Nanobody designs against a CENP-V/GFA domain-containing protein

The target is a CENP-V/GFA domain-containing protein from leotiomyceta: MEEPVIYYGSCLCGGITYTLTGEPEQVVACYCSHCQKNAGSKYQIFAKYPSSSIDIEDPSDSMRYYTITKGTESGLPKEKHFCGNCGCTLWTVPWKHGGDIKLVRTSLIENGLAHFKPKAEIHKGQWTSDAL

The starting nanobody, numbered sequentially rather than by an antibody scheme: EVQLVESGGGLVQPGGSLRLSCTASGMIFIDPVLGWYRQAPGNQRELAATIFPDGTTIYADSVKGRFTISRDKNTVYLQMNSLKPEDTAVYYCHLRDQSNRRYPPGYWGQGTQVTVSS

In silico complex, binder last:
Amino acid sequence: MEEPVIYYGSCLCGGITYTLTGEPEQVVACYCSHCQKNAGSKYQIFAKYPSSSIDIEDPSDSMRYYTITKGTESGLPKEKHFCGNCGCTLWTVPWKHGGDIKLVRTSLIENGLAHFKPKAEIHKGQWTSDAL
Amino acid sequence: EVQLVESGGGLVQPGGSLRLSCTASGMIFIDPVLGWYRQAPGNQRELAATIFPDGTTIYADSVKGRFTISRDKNTVYLQMNSLKPEDTAVYYCHLRDQSNRRYPPGYWGQGTQVTVSS
Repeated sequence: MEEPVIYYGSCLCGGITYTLTGEPEQVVACYCSHCQKNAGSKYQIFAKYPSSSIDIEDPSDSMRYYTITKGTESGLPKEKHFCGNCGCTLWTVPWKHGGDIKLVRTSLIENGLAHFKPKAEIHKGQWTSDAL
Repeated sequence: EVQLVESGGGLVQPGGSLRLSCTASGMIFIDPVLGWYRQAPGNQRELAATIFPDGTTIYADSVKGRFTISRDKNTVYLQMNSLKPEDTAVYYCHLRDQSNRRYPPGYWGQGTQVTVSS
């Protein structure tokens, strides 16, 4: 009998924790302006998971969201979910699939940056001025 | 208890039209965001159209120019013209309560089948 792998993650303050069951569908480095702002960096690494694979514990009801309706690649809205206590962004949820997919920030997952190495880069031209 | 009831699905020839409707009952929402999603066999569920309280609409590229979403209070409509076999799917009504702090913030209908068959 084989058990699926489980990964653990949390926001900065630890008030929101979650588990991810199994491997992600995709790991991507995204250079779009929304990811740059959310990460405070040139890019954001996210792991694409079905929402059904994510179990969330938020006993203090700290999670908040912000809906992004303009400037999205798909032309469709998406939400960022974040901890209202510490401000840490957990994931982006595109409306395209009715909330069935979460784009999970890998830096919040235990050992996540080492384990979830991106095999794809998207929107790299949006930021790639070599004048840096 | 919130219930969303869809109607208007059915079988139609390519190039034909259907009008879906969905009424929310059980609670009054002040500023709901209403929408239609669809799921074809073997595919992920996808947004087709959304209408915001201020009347702003958003459409998936695959339906732009052919589908029109509209609303009257807590009833949402989807006028589907120039239907193609690719539009065959179960269509779900969705109501999003913008006061909800946690995802997923909303309610789903049971779905209505639309079949476009040549």

Every structure and binding outcome described here is a computational prediction, not a measurement.

Design 1 makes V33T in CDR1 and P105N in CDR3, and predicted binding is about the same as for the starting nanobody. Thr33, similar in shape to valine, still rests against target Trp95, while Asn105 gives up proline's faint contact with target Glu79. Binder Pro104 gains packing on target Tyr65 as binder Tyr103 leaves target His81. The start remains the running best.

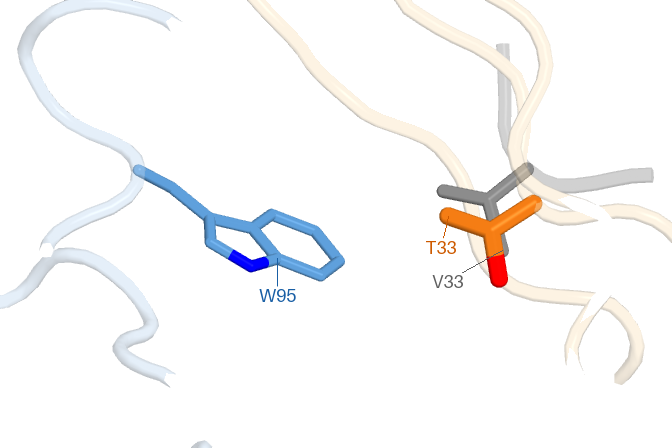
V33T beside target Trp95, with the old side chain in gray, the new one in orange and target residues in blue. Here and below, any dashes link polar atoms that lie close in one sampled model; the text goes by what most predictions agree on, which may be fewer bonds.

Design 2 combines D97Q and Y103R in CDR3 and comes out behind in the prediction. Gln97 loses the aspartate's marginal contact with target Tyr65. Tyr103 lies against target His81, whereas Arg103 only brushes target Met63 and Tyr65, so a flexible, charged chain may be a poor substitute for the ring.

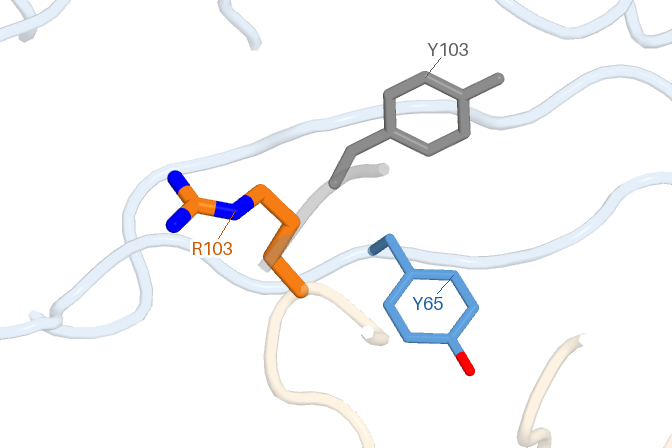
Y103R near target Tyr65, with the old binder laid onto the new pose.

Design 3, with I58S in CDR2 and R96W in CDR3, is predicted to bind far worse. No reliable binding arrangement emerges, leaving only the old contacts to interpret. Ile58 packs against target Pro77, and Arg96 forms a salt bridge with target Glu79 while leaning on target Trp95. Serine offers little nonpolar surface and tryptophan has no charge, so either edit could be responsible.

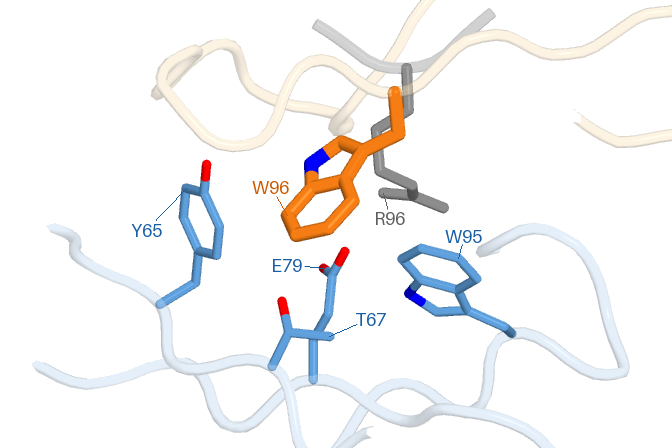
R96W with target Tyr65, Thr67, Glu79 and Trp95.

Design 4 pairs F52Y in CDR2 with R96Q. It underperforms badly in silico, again without a dependable model of the complex. Tyrosine adds a hydroxyl to a ring that sits against target Thr69 and Trp95, and neutral glutamine cannot form the salt bridge to target Glu79. Both replacements of Arg96 accompany a large drop, which suggests its charge matters, though neither is tested alone.

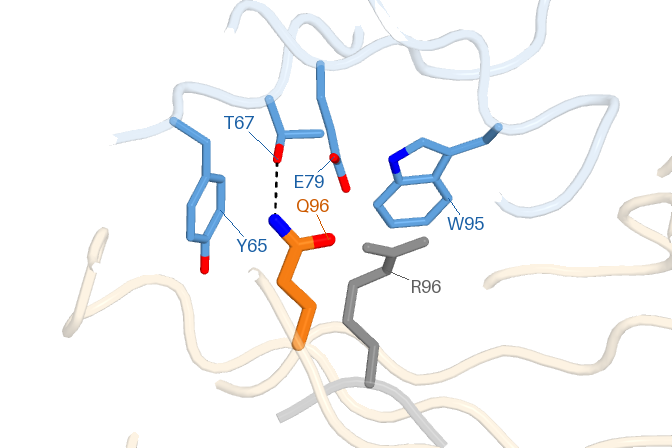
R96Q with target Tyr65, Thr67, Glu79 and Trp95.

Design 5 introduces T57P in CDR2 and Q98L in CDR3, and predicted binding is stronger. Position 57 makes no lasting target contact before or after. Gln98 only grazes target Tyr65, but Leu98 packs against target Thr67, whose methyl group suits a nonpolar partner. Binder framework Tyr37 also gains a hydrogen bond to the backbone of target Trp95. The leucine offers the more visible explanation, though proline could help by stiffening CDR2. Both edits enter the running best.

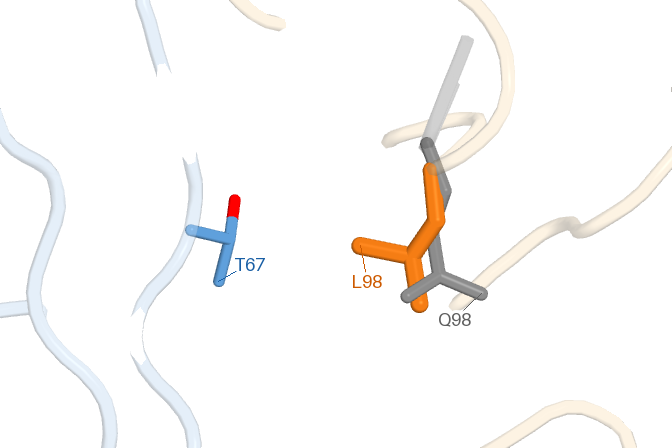
Q98L and target Thr67, with the old binder laid onto the new pose.

For design 6, N100Y and G106P in CDR3, the predicted effect is negative. Tyr100 keeps asparagine's backbone hydrogen bond to target Tyr65, and position 106 stays clear of the target. The losses lie elsewhere: binder Arg96 leaves target Trp95, and binder Arg101 and Pro105 lose their backbone bond and packing, respectively, with target Tyr65. Exchanging flexible glycine for proline may distort the loop.

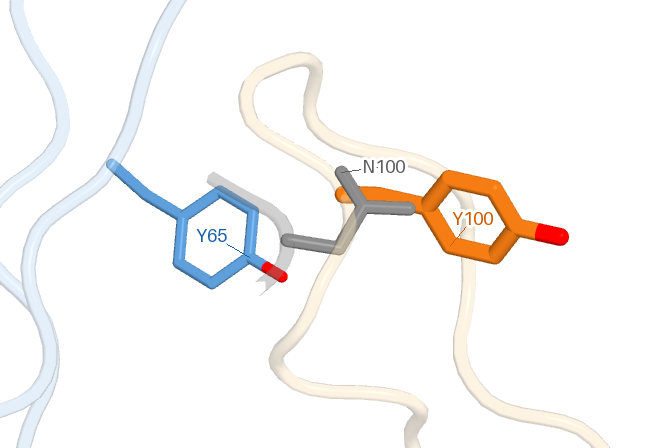
N100Y next to target Tyr65.

Design 7 puts leucines in CDR3 through R102L and P105L, and predicted binding is weaker. Arg102 forms a salt bridge with target Asp61 and packs against target Arg64 despite their like charges. Leu102 cannot pair with the acid and merely skims target Tyr65. Leu105 moves to target Gly99, abandoning proline's contacts with target Tyr65 and Glu79, and binder Tyr103 comes off target Met63 and His81. The polar patch around Asp61 seems ill suited to leucine.

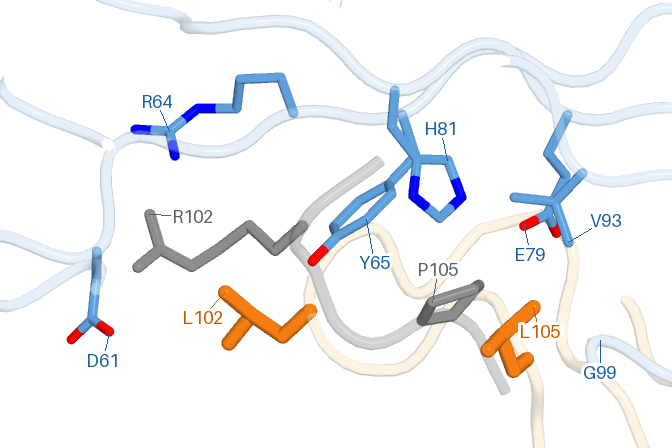
P105L and R102L among target Asp61, Arg64, Tyr65, Glu79, His81, Val93 and Gly99.

With F52S in CDR2 and R101P in CDR3, design 8 underperforms in silico. Small Ser52 hardly reaches target Trp95 and loses target Thr69. Proline has no backbone NH, and Pro101 gives up arginine's backbone hydrogen bond with target Tyr65, settling against target Met63 and His81. The nanobody shifts position. New hydrogen bonds from binder Asp31 and His94 apparently do not make up for these losses and for framework Gln44 and Arg45 leaving target His97 and Asp100.

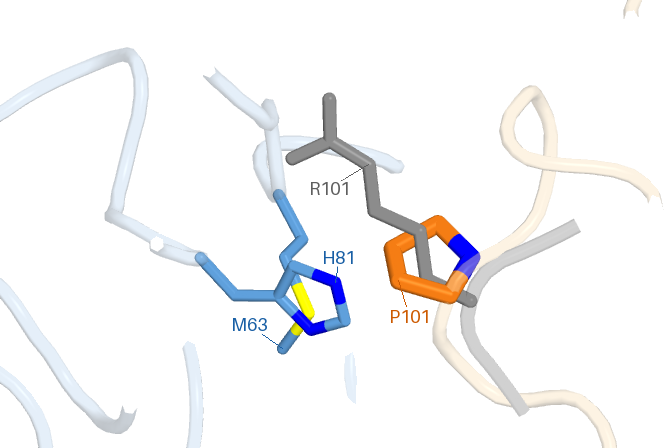
R101P with target Met63 and His81, the old binder laid onto the new pose.

Design 9 carries D97L and G106D in CDR3 and is predicted to bind worse. Leu97 gains a backbone hydrogen bond to target Tyr65, and Asp106 comes just within reach of target Gly98. These contacts do not explain the decline; the original aspartate and glycine may help shape the loop.

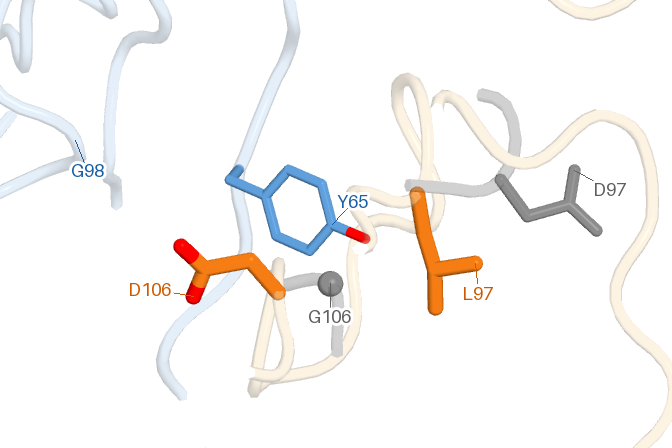
D97L and G106D with target Tyr65 and Gly98.

Design 10, I58N in CDR2 with R101K in CDR3, comes out behind the running best in the prediction. Polar Asn58 loses isoleucine's packing on target Pro77 and only grazes target Gly75, although binder Phe52 now reaches Pro77. Lys101 preserves the backbone bond with target Tyr65 but not arginine's packing against target Tyr66. Each edit gives up side-chain packing, so both may contribute.

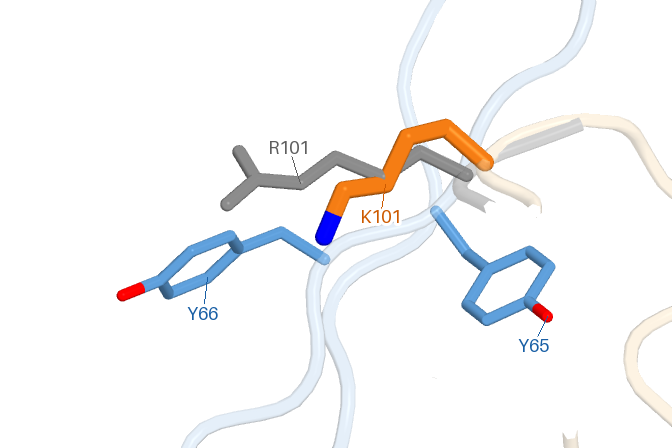
R101K with target Tyr65 and Tyr66.

Design 11 makes T50F in CDR2 and N100I in CDR3, with a roughly neutral predicted effect. Phe50 packs on target Trp95 as threonine does. Binder Tyr37 and Leu47 gain packing on that ring while binder Phe52 loses it, which looks like an even trade. Ile100 retains the hydrogen bond to target Tyr65, as Tyr100 does, consistent with a bond made by the main chain. The running best is unchanged.

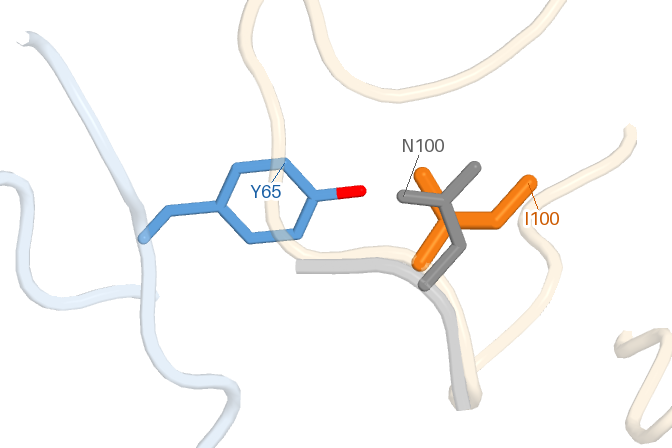
N100I next to target Tyr65.

Design 12 brings in I58F in CDR2 and P105I in CDR3, and it outperforms the running best in silico. Phe58 spans target Thr69 and Pro77, where isoleucine reaches only the proline, and aromatic rings commonly stack well on proline. Binder Thr50 and Phe52 also gain contact with Pro77, and binder Leu47 with target Trp95. Ile105 makes no stable contact, binder Gln44 and Arg45 lose their hold on target His97, and binder Arg101 loses its backbone bond with target Tyr65. Fuller CDR2 packing plausibly outweighs these losses. Both edits are carried forward.

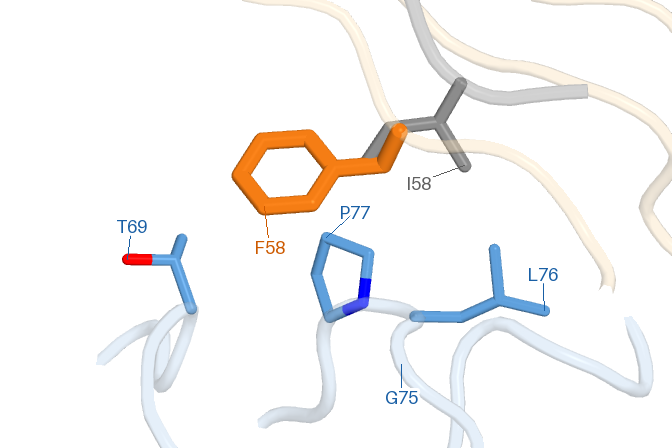
I58F with target Thr69, Gly75, Leu76 and Pro77.

In design 13, L34M in CDR1 and R102S in CDR3 have a negative predicted effect. Neither leucine nor methionine at 34 engages the target, so any influence there is probably indirect. Ser102 trades arginine's salt bridge and packing with target Asp61 for a hydrogen bond to the same residue, and binder Thr50 slips off target Pro77. The pair does not reveal which edit is costly.

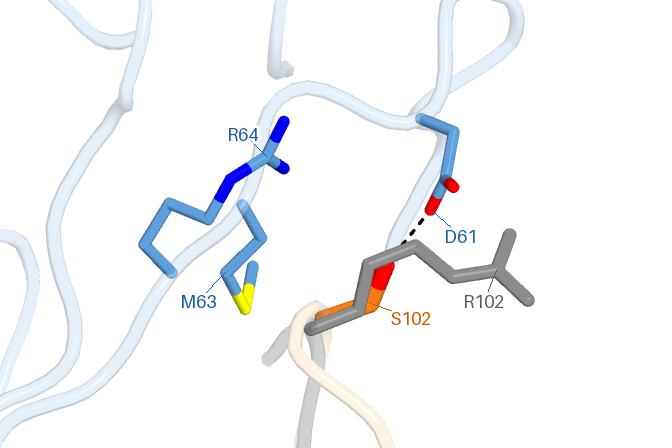
R102S with target Asp61, Met63 and Arg64.

Design 14 tries R102K and P104V in CDR3, and predicted binding weakens. Lys102 maintains both the salt bridge and the packing with target Asp61. Val104, however, loses proline's contacts with target Tyr65 and Glu79, and binder Leu98 stops packing on Tyr65. Although binder Arg96, Asp97 and Tyr103 pick up contacts, the missing proline ring is the likelier cause.

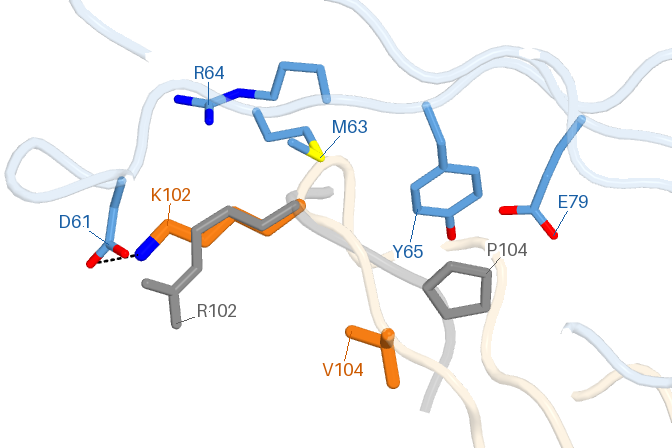
R102K and P104V with target Asp61, Met63, Arg64, Tyr65 and Glu79.

Design 15 joins F52L in CDR2 to R102S and comes out ahead in the prediction. Leu52 keeps the nonpolar contact with target Trp95 while releasing target Thr69 and Pro77. In place of the salt bridge, Ser102 now hydrogen bonds to target Asp61, Arg64 and the backbone of Met63. A small hydroxyl can both donate and accept, which may suit this patch of mixed charge. The same serine is in design 13, so any benefit seems to depend on its accompanying edit. This design becomes the running best.

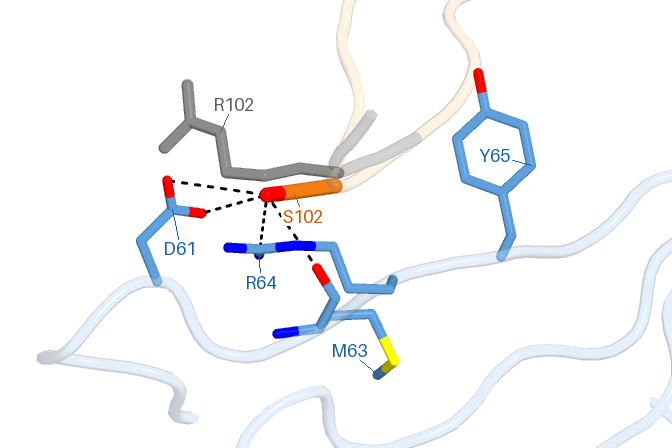
R102S with target Asp61, Met63, Arg64 and Tyr65.

Design 16 applies L34M and R101P, and predicted binding is much weaker. Met34 stays away from the target, and Pro101, like the arginine, only skirts target Met63, Arg64 and Tyr65. Yet binder Ser102 loses its bond to the Met63 backbone, and binder Leu98 and Arg96 lose packing on target Tyr65 and Trp95, respectively. Proline may bend CDR3 out of register, but both edits also occur in earlier designs with negative predictions, so the blame is uncertain.

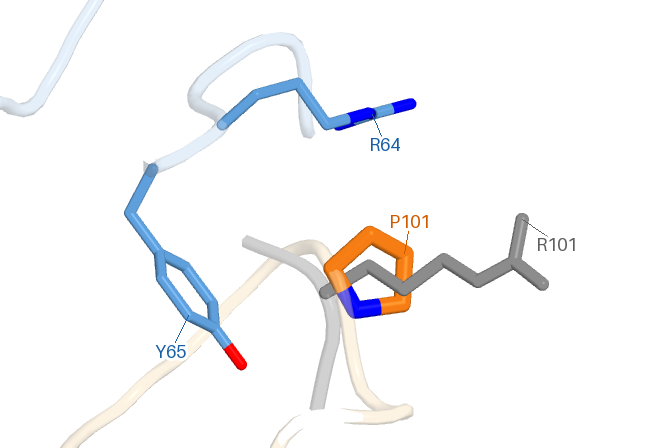
R101P with target Arg64 and Tyr65.

Design 17, F58H in CDR2 plus S99I in CDR3, falls far behind in the prediction. The complex cannot be modelled with confidence. Histidine is smaller and more polar than the phenylalanine covering target Thr69 and Pro77, while isoleucine adds branched bulk where Ser99 lightly meets target Tyr65. Either could upset the fit.

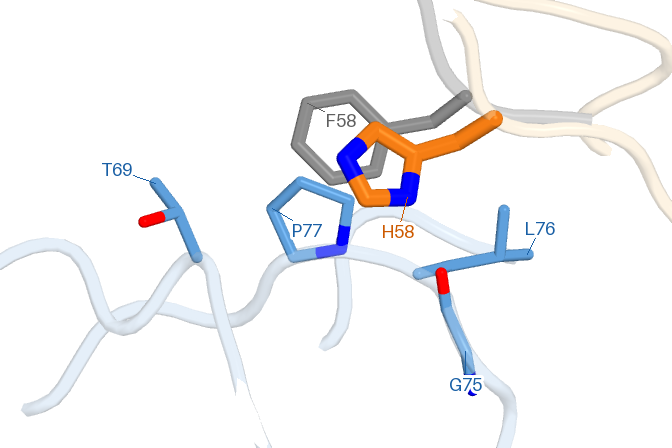
F58H with target Thr69, Gly75, Leu76 and Pro77.

Design 18 makes F58Y in CDR2 and L98V in CDR3 and is predicted to bind worse. Tyr58 holds target Pro77 but loses target Thr69, perhaps because its hydroxyl displaces the ring. Val98 retains the backbone hydrogen bond to target Tyr65, but its shorter side chain no longer packs there as leucine does.

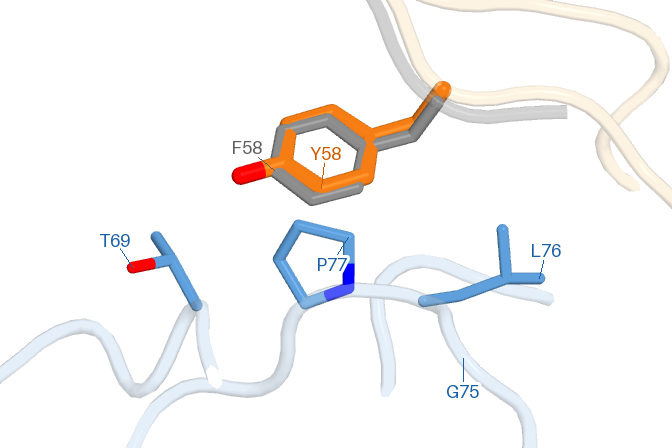
F58Y with target Thr69, Gly75, Leu76 and Pro77.

The best overall is design 15, which carries F52L, T57P, I58F, Q98L, R102S and P105I. Its interface is modelled with confidence, and it is predicted to bind far better than the start.

Its sequence is: EVQLVESGGGLVQPGGSLRLSCTASGMIFIDPVLGWYRQAPGNQRELAATILPDGTPFYADSVKGRFTISRDKNTVYLQMNSLKPEDTAVYYCHLRDLSNRSYPIGYWGQGTQVTVSS

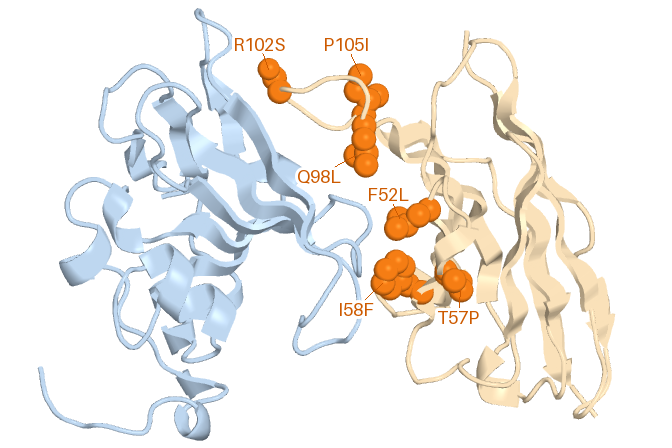
The whole final complex, with the target in pale blue, the binder in pale orange and side chains that differ from the start as orange spheres.

The predictions favor a binder that surrounds target Trp95 with largely nonpolar surface, here from Val33, Thr50, Leu52 and the stem of Arg96, and covers target Thr69 and Pro77 with phenylalanine at 58. The framework contributes too: binder Leu47 packs against target Leu76 and Lys96 and pairs with the Lys96 backbone, while binder Tyr37 and Trp108 rest on target Gly98.

In CDR3, the predictions favor Arg96 opposite target Glu79, with Leu98 and Pro104 against target Tyr65. Position 100 bonds to Tyr65 through its backbone and appears less particular about its side chain. Alongside Leu52, a small polar serine at 102 suits target Asp61 and Arg64, and binder Tyr103 packs on target Met63 and hydrogen bonds to target Asp58.

The predictions disfavor removing the charge at binder position 96, placing serine, asparagine, histidine or tyrosine at 58, putting proline at 101, and replacing Leu34, Asp97, Pro104 or Gly106. Because every design pairs its edits, these preferences are inferences from combinations.